Editing a helical minibinder against a winged helix-turn-helix protein

The target, a winged helix-turn-helix domain-containing protein from Sphingomonas: MSTSDFAPDNDHDDSPAMLRYGDLLMDPTRFKAWRNGRTILLSALQVQLLTLMMARPTHVFSREELEQTLWQGRTLEMANLRTCFRRLRHALNAPGESELICNVRQQGYALSAAESAL

The starting binder: HHHEGLSEEEEEEEDEYNRVQLFELILGIMQLLKKFKQYGIKLKTRDEILAYAKSIHKKLKSMSAKEVKEYIPELQKMFENLVAIFEAGLAAQ

A model of the two together, with the target as the first chain:
Amino acid sequence: MSTSDFAPDNDHDDSPAMLRYGDLLMDPTRFKAWRNGRTILLSALQVQLLTLMMARPTHVFSREELEQTLWQGRTLEMANLRTCFRRLRHALNAPGESELICNVRQQGYALSAAESAL
Amino acid sequence: HHHEGLSEEEEEEEDEYNRVQLFELILGIMQLLKKFKQYGIKLKTRDEILAYAKSIHKKLKSMSAKEVKEYIPELQKMFENLVAIFEAGLAAQ
């Protein structure tokens, strides 16, 4: 039985290629993430959102802030951001896994660090 | 979509969800094809696939809900295949 698909909390989690948050490991170049041995294929938009949020894991991102950043590279036609996040949650969560994305009522979106940040 | 009808609201939400999904697939395919070029990984059908993705993108606003739903499984499979080819290309370097 191979365990090579696990993304260990290892020494090769270097700065440009891999991003880590809690039980989530993401490779933005390959459009992939892993949780608890499960491989997740992410969309380009989902990679962009996670990359932005994982760089500031305690920050609450406002809708305006997210739209400004995503628009900067002209990578997003004006899609409904709420729907984008709903889809991201579906991609990240299997039954029994904790939520990684939370809505902060009337403020925006944040990563759910240790599930107690908000 | 600021109005709240019963079944009408549910249909609009599903359609919006599907349109975002299709847009994400189109964007993913186009960005992944750029990565093929950036990393020097050859793909004979690159320009053809790119033109196809662009044509679907241009039609997205005028697509019916039925058309959107029909494109999703096709583009999902295409995106998955492209990622696999890209990964194989990276491993060969």

The site spans two target helices, carrying A44 and L45 on one and T83 and R87 on the other, along with strand residues F31, K32 and L41 and nearby loops. The binder meets it mainly with helices 1 and 3. All structures and binding effects here are computed, not measured. Each step edits the current lead, initially the starting binder.

Step 1. E16D, K61W and V83T come together. Binder E16 hydrogen-bonds to target N80, K61 forms a salt bridge with target E77, and V83 rests on target L41. Predicted affinity falls far below the current lead's, and no reliable pose emerges. Shortening a hydrogen-bonding side chain, removing a charge pair and making a hydrophobic contact polar could each contribute.

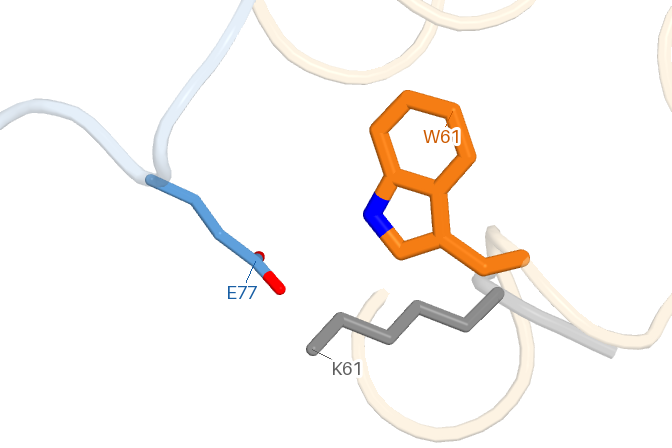
K61W overlaid on the earlier pose near target E77, with the old side chain gray, the new one orange and target residues blue. Each close-up shows one of several predicted models, with close polar atoms joined by dashes; the discussion ignores those that don't recur across predictions.

Step 2. G28V adds a branched side chain to helix 1, where glycine only grazes target A44. The variant is predicted to bind much worse and cannot be placed with confidence. The helix probably lies too close to the target here to accommodate valine.

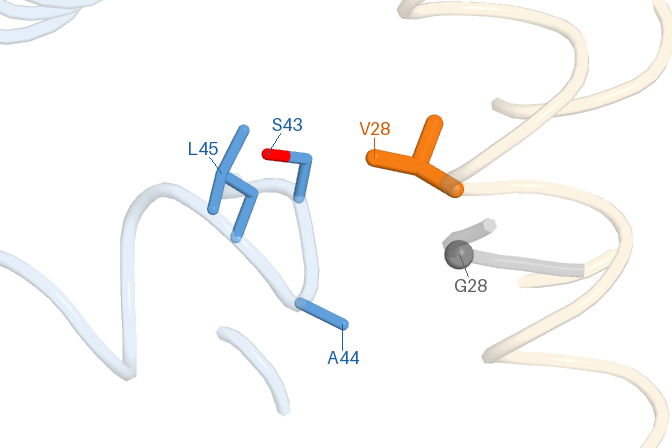
G28V beside target S43, A44 and L45.

Step 3. E16M, Y39K and E87M alter both ends of the interface. Binder E16 touches target N80 and T83, Y39 lies on target T29, and E87 pairs with target K32. This binder is a far weaker predicted hit, with no dependable pose. Methionine cannot reproduce either glutamate's polar bond, a possible cause, though no edit is isolated.

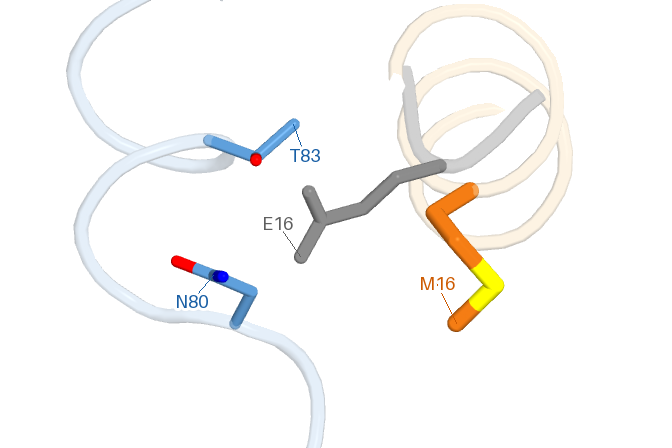
E16M overlaid on the earlier pose near target N80 and T83.

Step 4. Here E24R and F79L are examined. Binder E24 sits against target S43 and L45 and forms a salt bridge with target R87, while F79 covers target F31 and L41. Modelled binding is greatly diminished, and the placement becomes uncertain. An arginine facing target R87 would turn attraction into repulsion, although the smaller leucine may also cost packing.

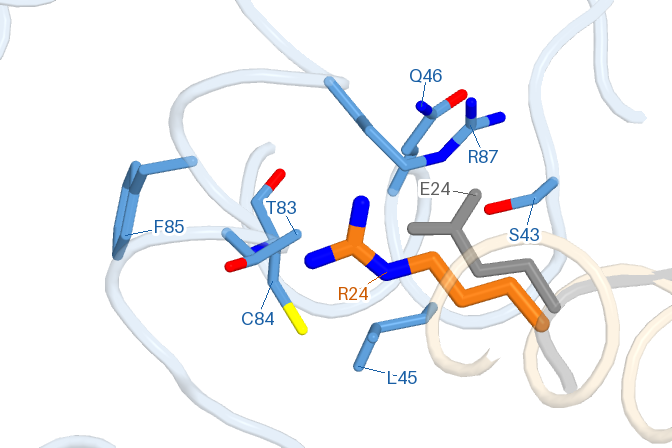
E24R overlaid on the earlier pose near target S43, L45 and R87.

Step 5. F23L and F86L replace rings that touch target L76 and T29, respectively. Predicted affinity goes up, and the pair becomes part of the current lead. Binder L23 keeps the contact with target L76, while L86 only brushes target T29. Binder Q31 shifts from target A44 to F31, and binder E80 leaves target L41. Smaller side chains may let the helices settle better, but the contacts offer no clear explanation.

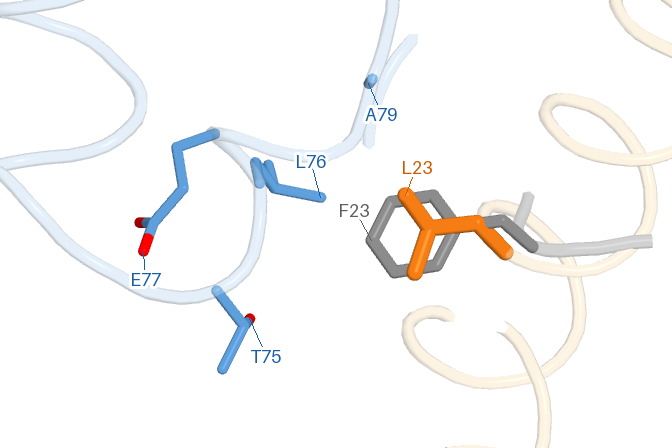
F23L beside target L76 and A79.

Step 6. E16A, L23I and L60K are combined. Binder E16 bonds to target N80, L23 meets target L76, and L60 on helix 2 meets target M78. Predicted affinity drops steeply against the current lead. Isoleucine still reaches target L76, but binder A16 and K60 make only glancing contact with target T83 and M78. The lost hydrogen bond and hydrophobic packing are plausible causes, alone or together.

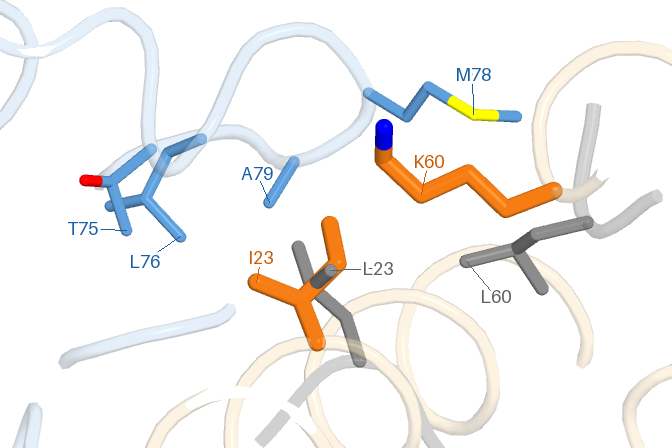
L23I and L60K near target L76, M78 and A79.

Step 7. Q21E charges a helix 1 residue that hydrogen-bonds to target R87. The variant is predicted to bind about as well, so the current lead stands. Binder E21 forms a salt bridge with the same arginine. Trading one polar interaction for another may gain little, especially as binder E24 already pairs with that charge.

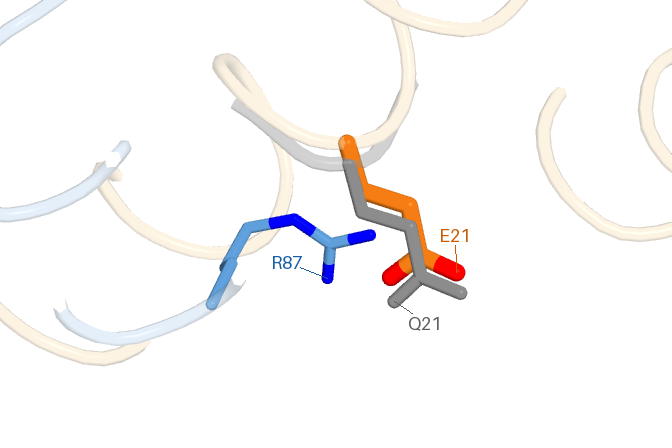
Q21E beside target R87.

Step 8. L32R changes a helix 1 leucine lying against target F31. The result is a much weaker predicted hit that lacks a trustworthy pose. A long, charged side chain probably fits poorly where a compact hydrophobic one meets the ring.

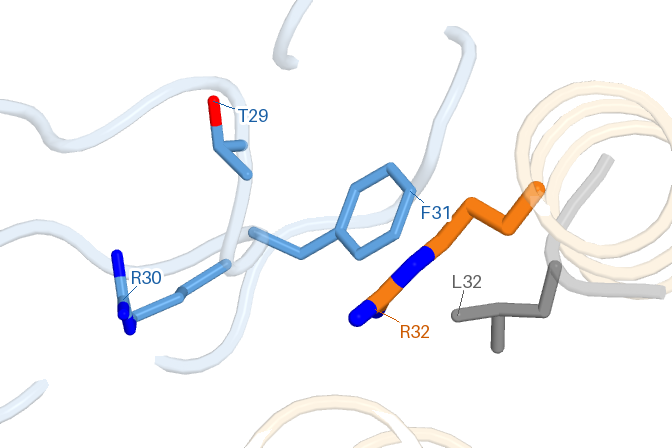
L32R overlaid on the earlier pose near target T29, R30 and F31.

Step 9. Here L32V, K58R and F79Y are examined. Binder L32 touches target F31, K58 has no steady target contact, and F79 lies on target F31 and L41. Modelled binding is enhanced, and all three edits are carried forward. Binder V32 stays on target F31, and R58 still has no steady partner. Binder Y79 packs against target L41 and L42 and hydrogen-bonds to the latter's backbone. Binder Q31, E80 and L86 gain contacts with target A44, L41 and F31, respectively. Tyrosine's hydroxyl is an appealing explanation, since it adds a bond while keeping the ring, but it is not tested alone.

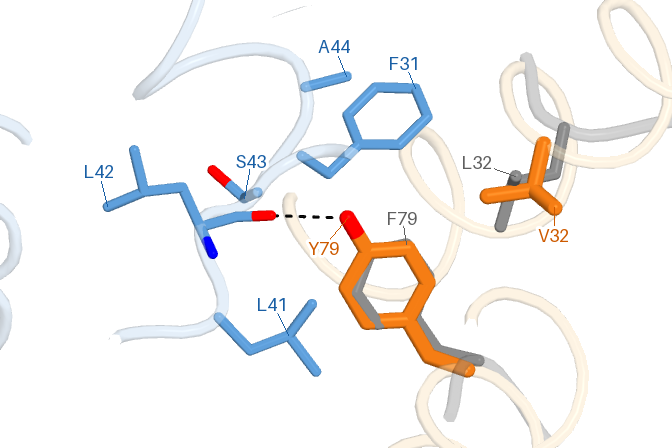
F79Y and L32V near target F31, L41 and L42.

Step 10. E13V, Y17R and E80L come next. Binder E13 grazes target R86, and E80 touches target L41. Binder Y17 stretches across target T83, R86, R87 and H90, hydrogen-bonding to the histidine. Predicted affinity goes down sharply, with no convincing pose. Exchanging a well-packed ring for a positive charge beside two target arginines seems unfavorable, though the other edits may share responsibility.

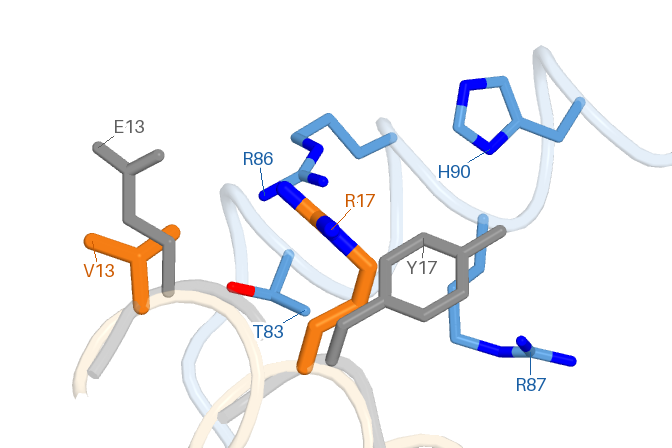
Y17R and E13V overlaid on the earlier pose near target T83, R86, R87 and H90.

Step 11. G28S puts a small polar side chain where glycine skims target A44. Predicted affinity improves, making this the current lead. Binder S28 hydrogen-bonds to the backbone of target A44. Binder E24 also gains a hydrogen bond to target S43, and binder L23 packs against target L76. Serine seems small enough for a gap that valine does not suit, and its hydroxyl finds a partner there.

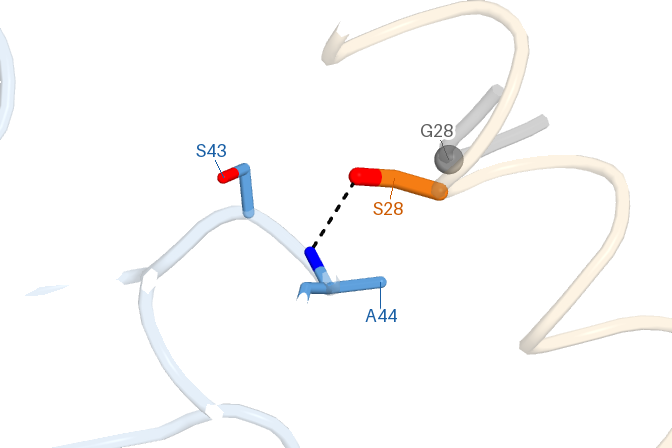
G28S beside target S43 and A44.

Step 12. V83F enlarges the helix 3 residue resting on target L41. The variant is predicted to bind far worse. Binder F83 contacts target R30 instead. Binder Q21 and E24 lose their hydrogen bonds to target R87 and S43, and binder V32 leaves target F31. Such scattered losses suggest that the ring is too bulky and nudges the whole binder out of place.

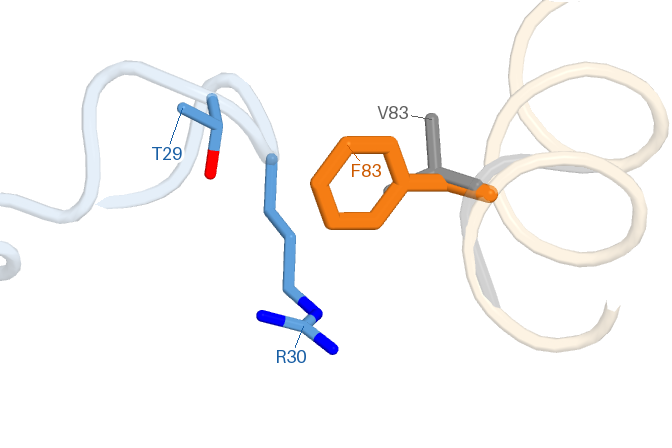
V83F near target T29 and R30, with the old binder overlaid on the new pose.

Step 13. E16D, now alone, shortens a residue that hydrogen-bonds to target N80 and T83. The predicted hit is comparable, and the current lead is kept. Binder D16 barely reaches target T83, binder Y17 loses target H90, and binder E24 loses its bond to target S43. These bonds appear dispensable, which suggests that the loss in step 1 involves the other edits.

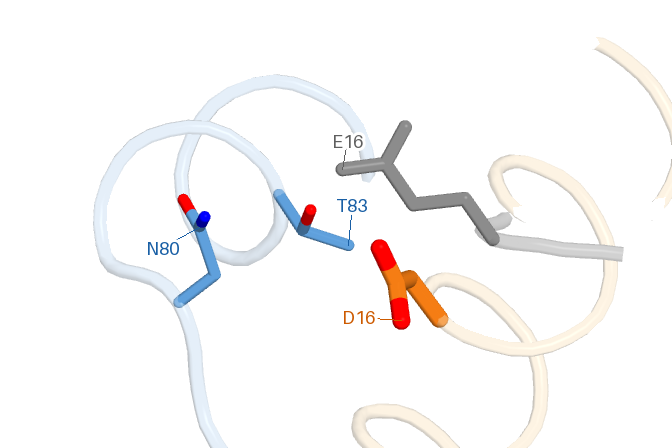
E16D beside target N80 and T83.

Step 14. Here S28M is examined, replacing the serine bonded to the backbone of target A44. Modelled binding is severely diminished. The binder adopts a different pose, with its M28 against target F31 and Q48. Methionine lacks the hydroxyl and, like valine, probably needs more room than this position offers.

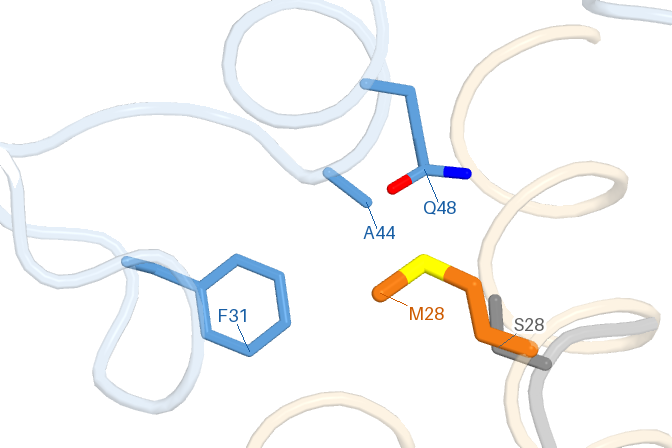
S28M near target F31, A44 and Q48, with the old binder overlaid on the new pose.

Step 15. Y39E replaces the helix 1 ring touching target T29. Predicted affinity stays about the same, and the edit is not carried forward. Binder E39 has no steady target contact, binder K35 leaves target F31, and binder K61 loses its salt bridge with target E77. These peripheral contacts apparently contribute little.

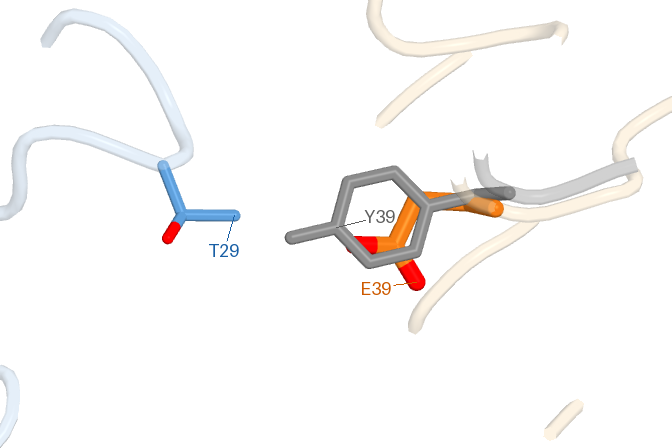
Y39E beside target T29.

Step 16. E24N and E87W replace the glutamates paired with target R87 and K32, respectively. Binder E24 also hydrogen-bonds to target S43. Predicted affinity falls far below the current lead's, leaving no credible pose. Neither replacement can form a salt bridge, a likely cost, though their separate effects and that of tryptophan's bulk are unresolved.

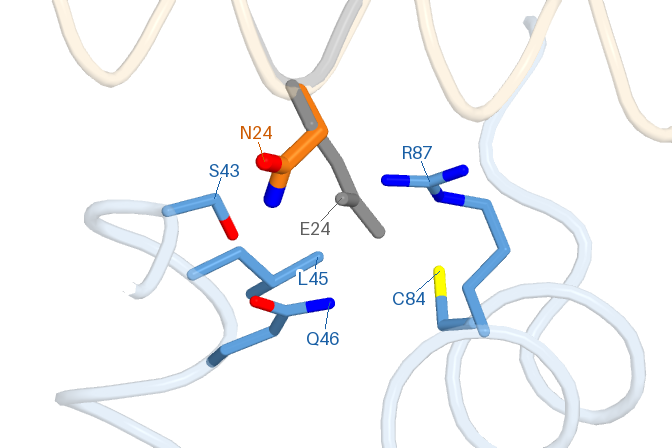
E24N overlaid on the earlier pose near target S43, L45 and R87.

The best design is the lead from step 11, carrying F23L, G28S, L32V, K58R, F79Y and F86L. It has a confidently modelled interface and is predicted to bind far better than the start.

Its sequence: HHHEGLSEEEEEEEDEYNRVQLLELILSIMQVLKKFKQYGIKLKTRDEILAYAKSIHRKLKSMSAKEVKEYIPELQKMYENLVAILEAGLAAQ

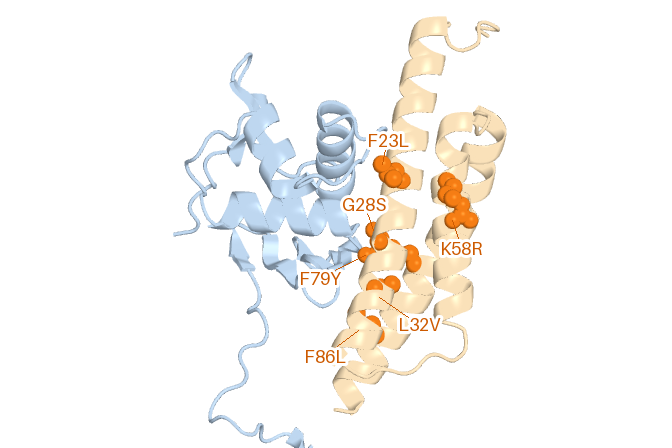
The final complex, with the target pale blue, the binder pale orange and side chains that differ from the start as orange spheres.

For this target, the predictions favor a close fit with modest side chains. The clearest evidence supports serine at binder position 28, bonding to the backbone of target A44. A compact hydrophobic residue suits binder position 32 against target F31, and position 83 against target L41. Tyrosine at binder position 79, reaching the backbone of target L42, and leucines at 23 and 86 are favored within combined edits.

Binder Y17, E24 and E87 look worth keeping opposite the target's basic R86, R87 and K32, although none is changed alone. Binder positions 16, 21 and 39 each tolerate the acidic replacement tried. The predictions argue against bulk at binder positions 28 and 83, arginine at 32 and, more tentatively, positive charge facing the target's arginines.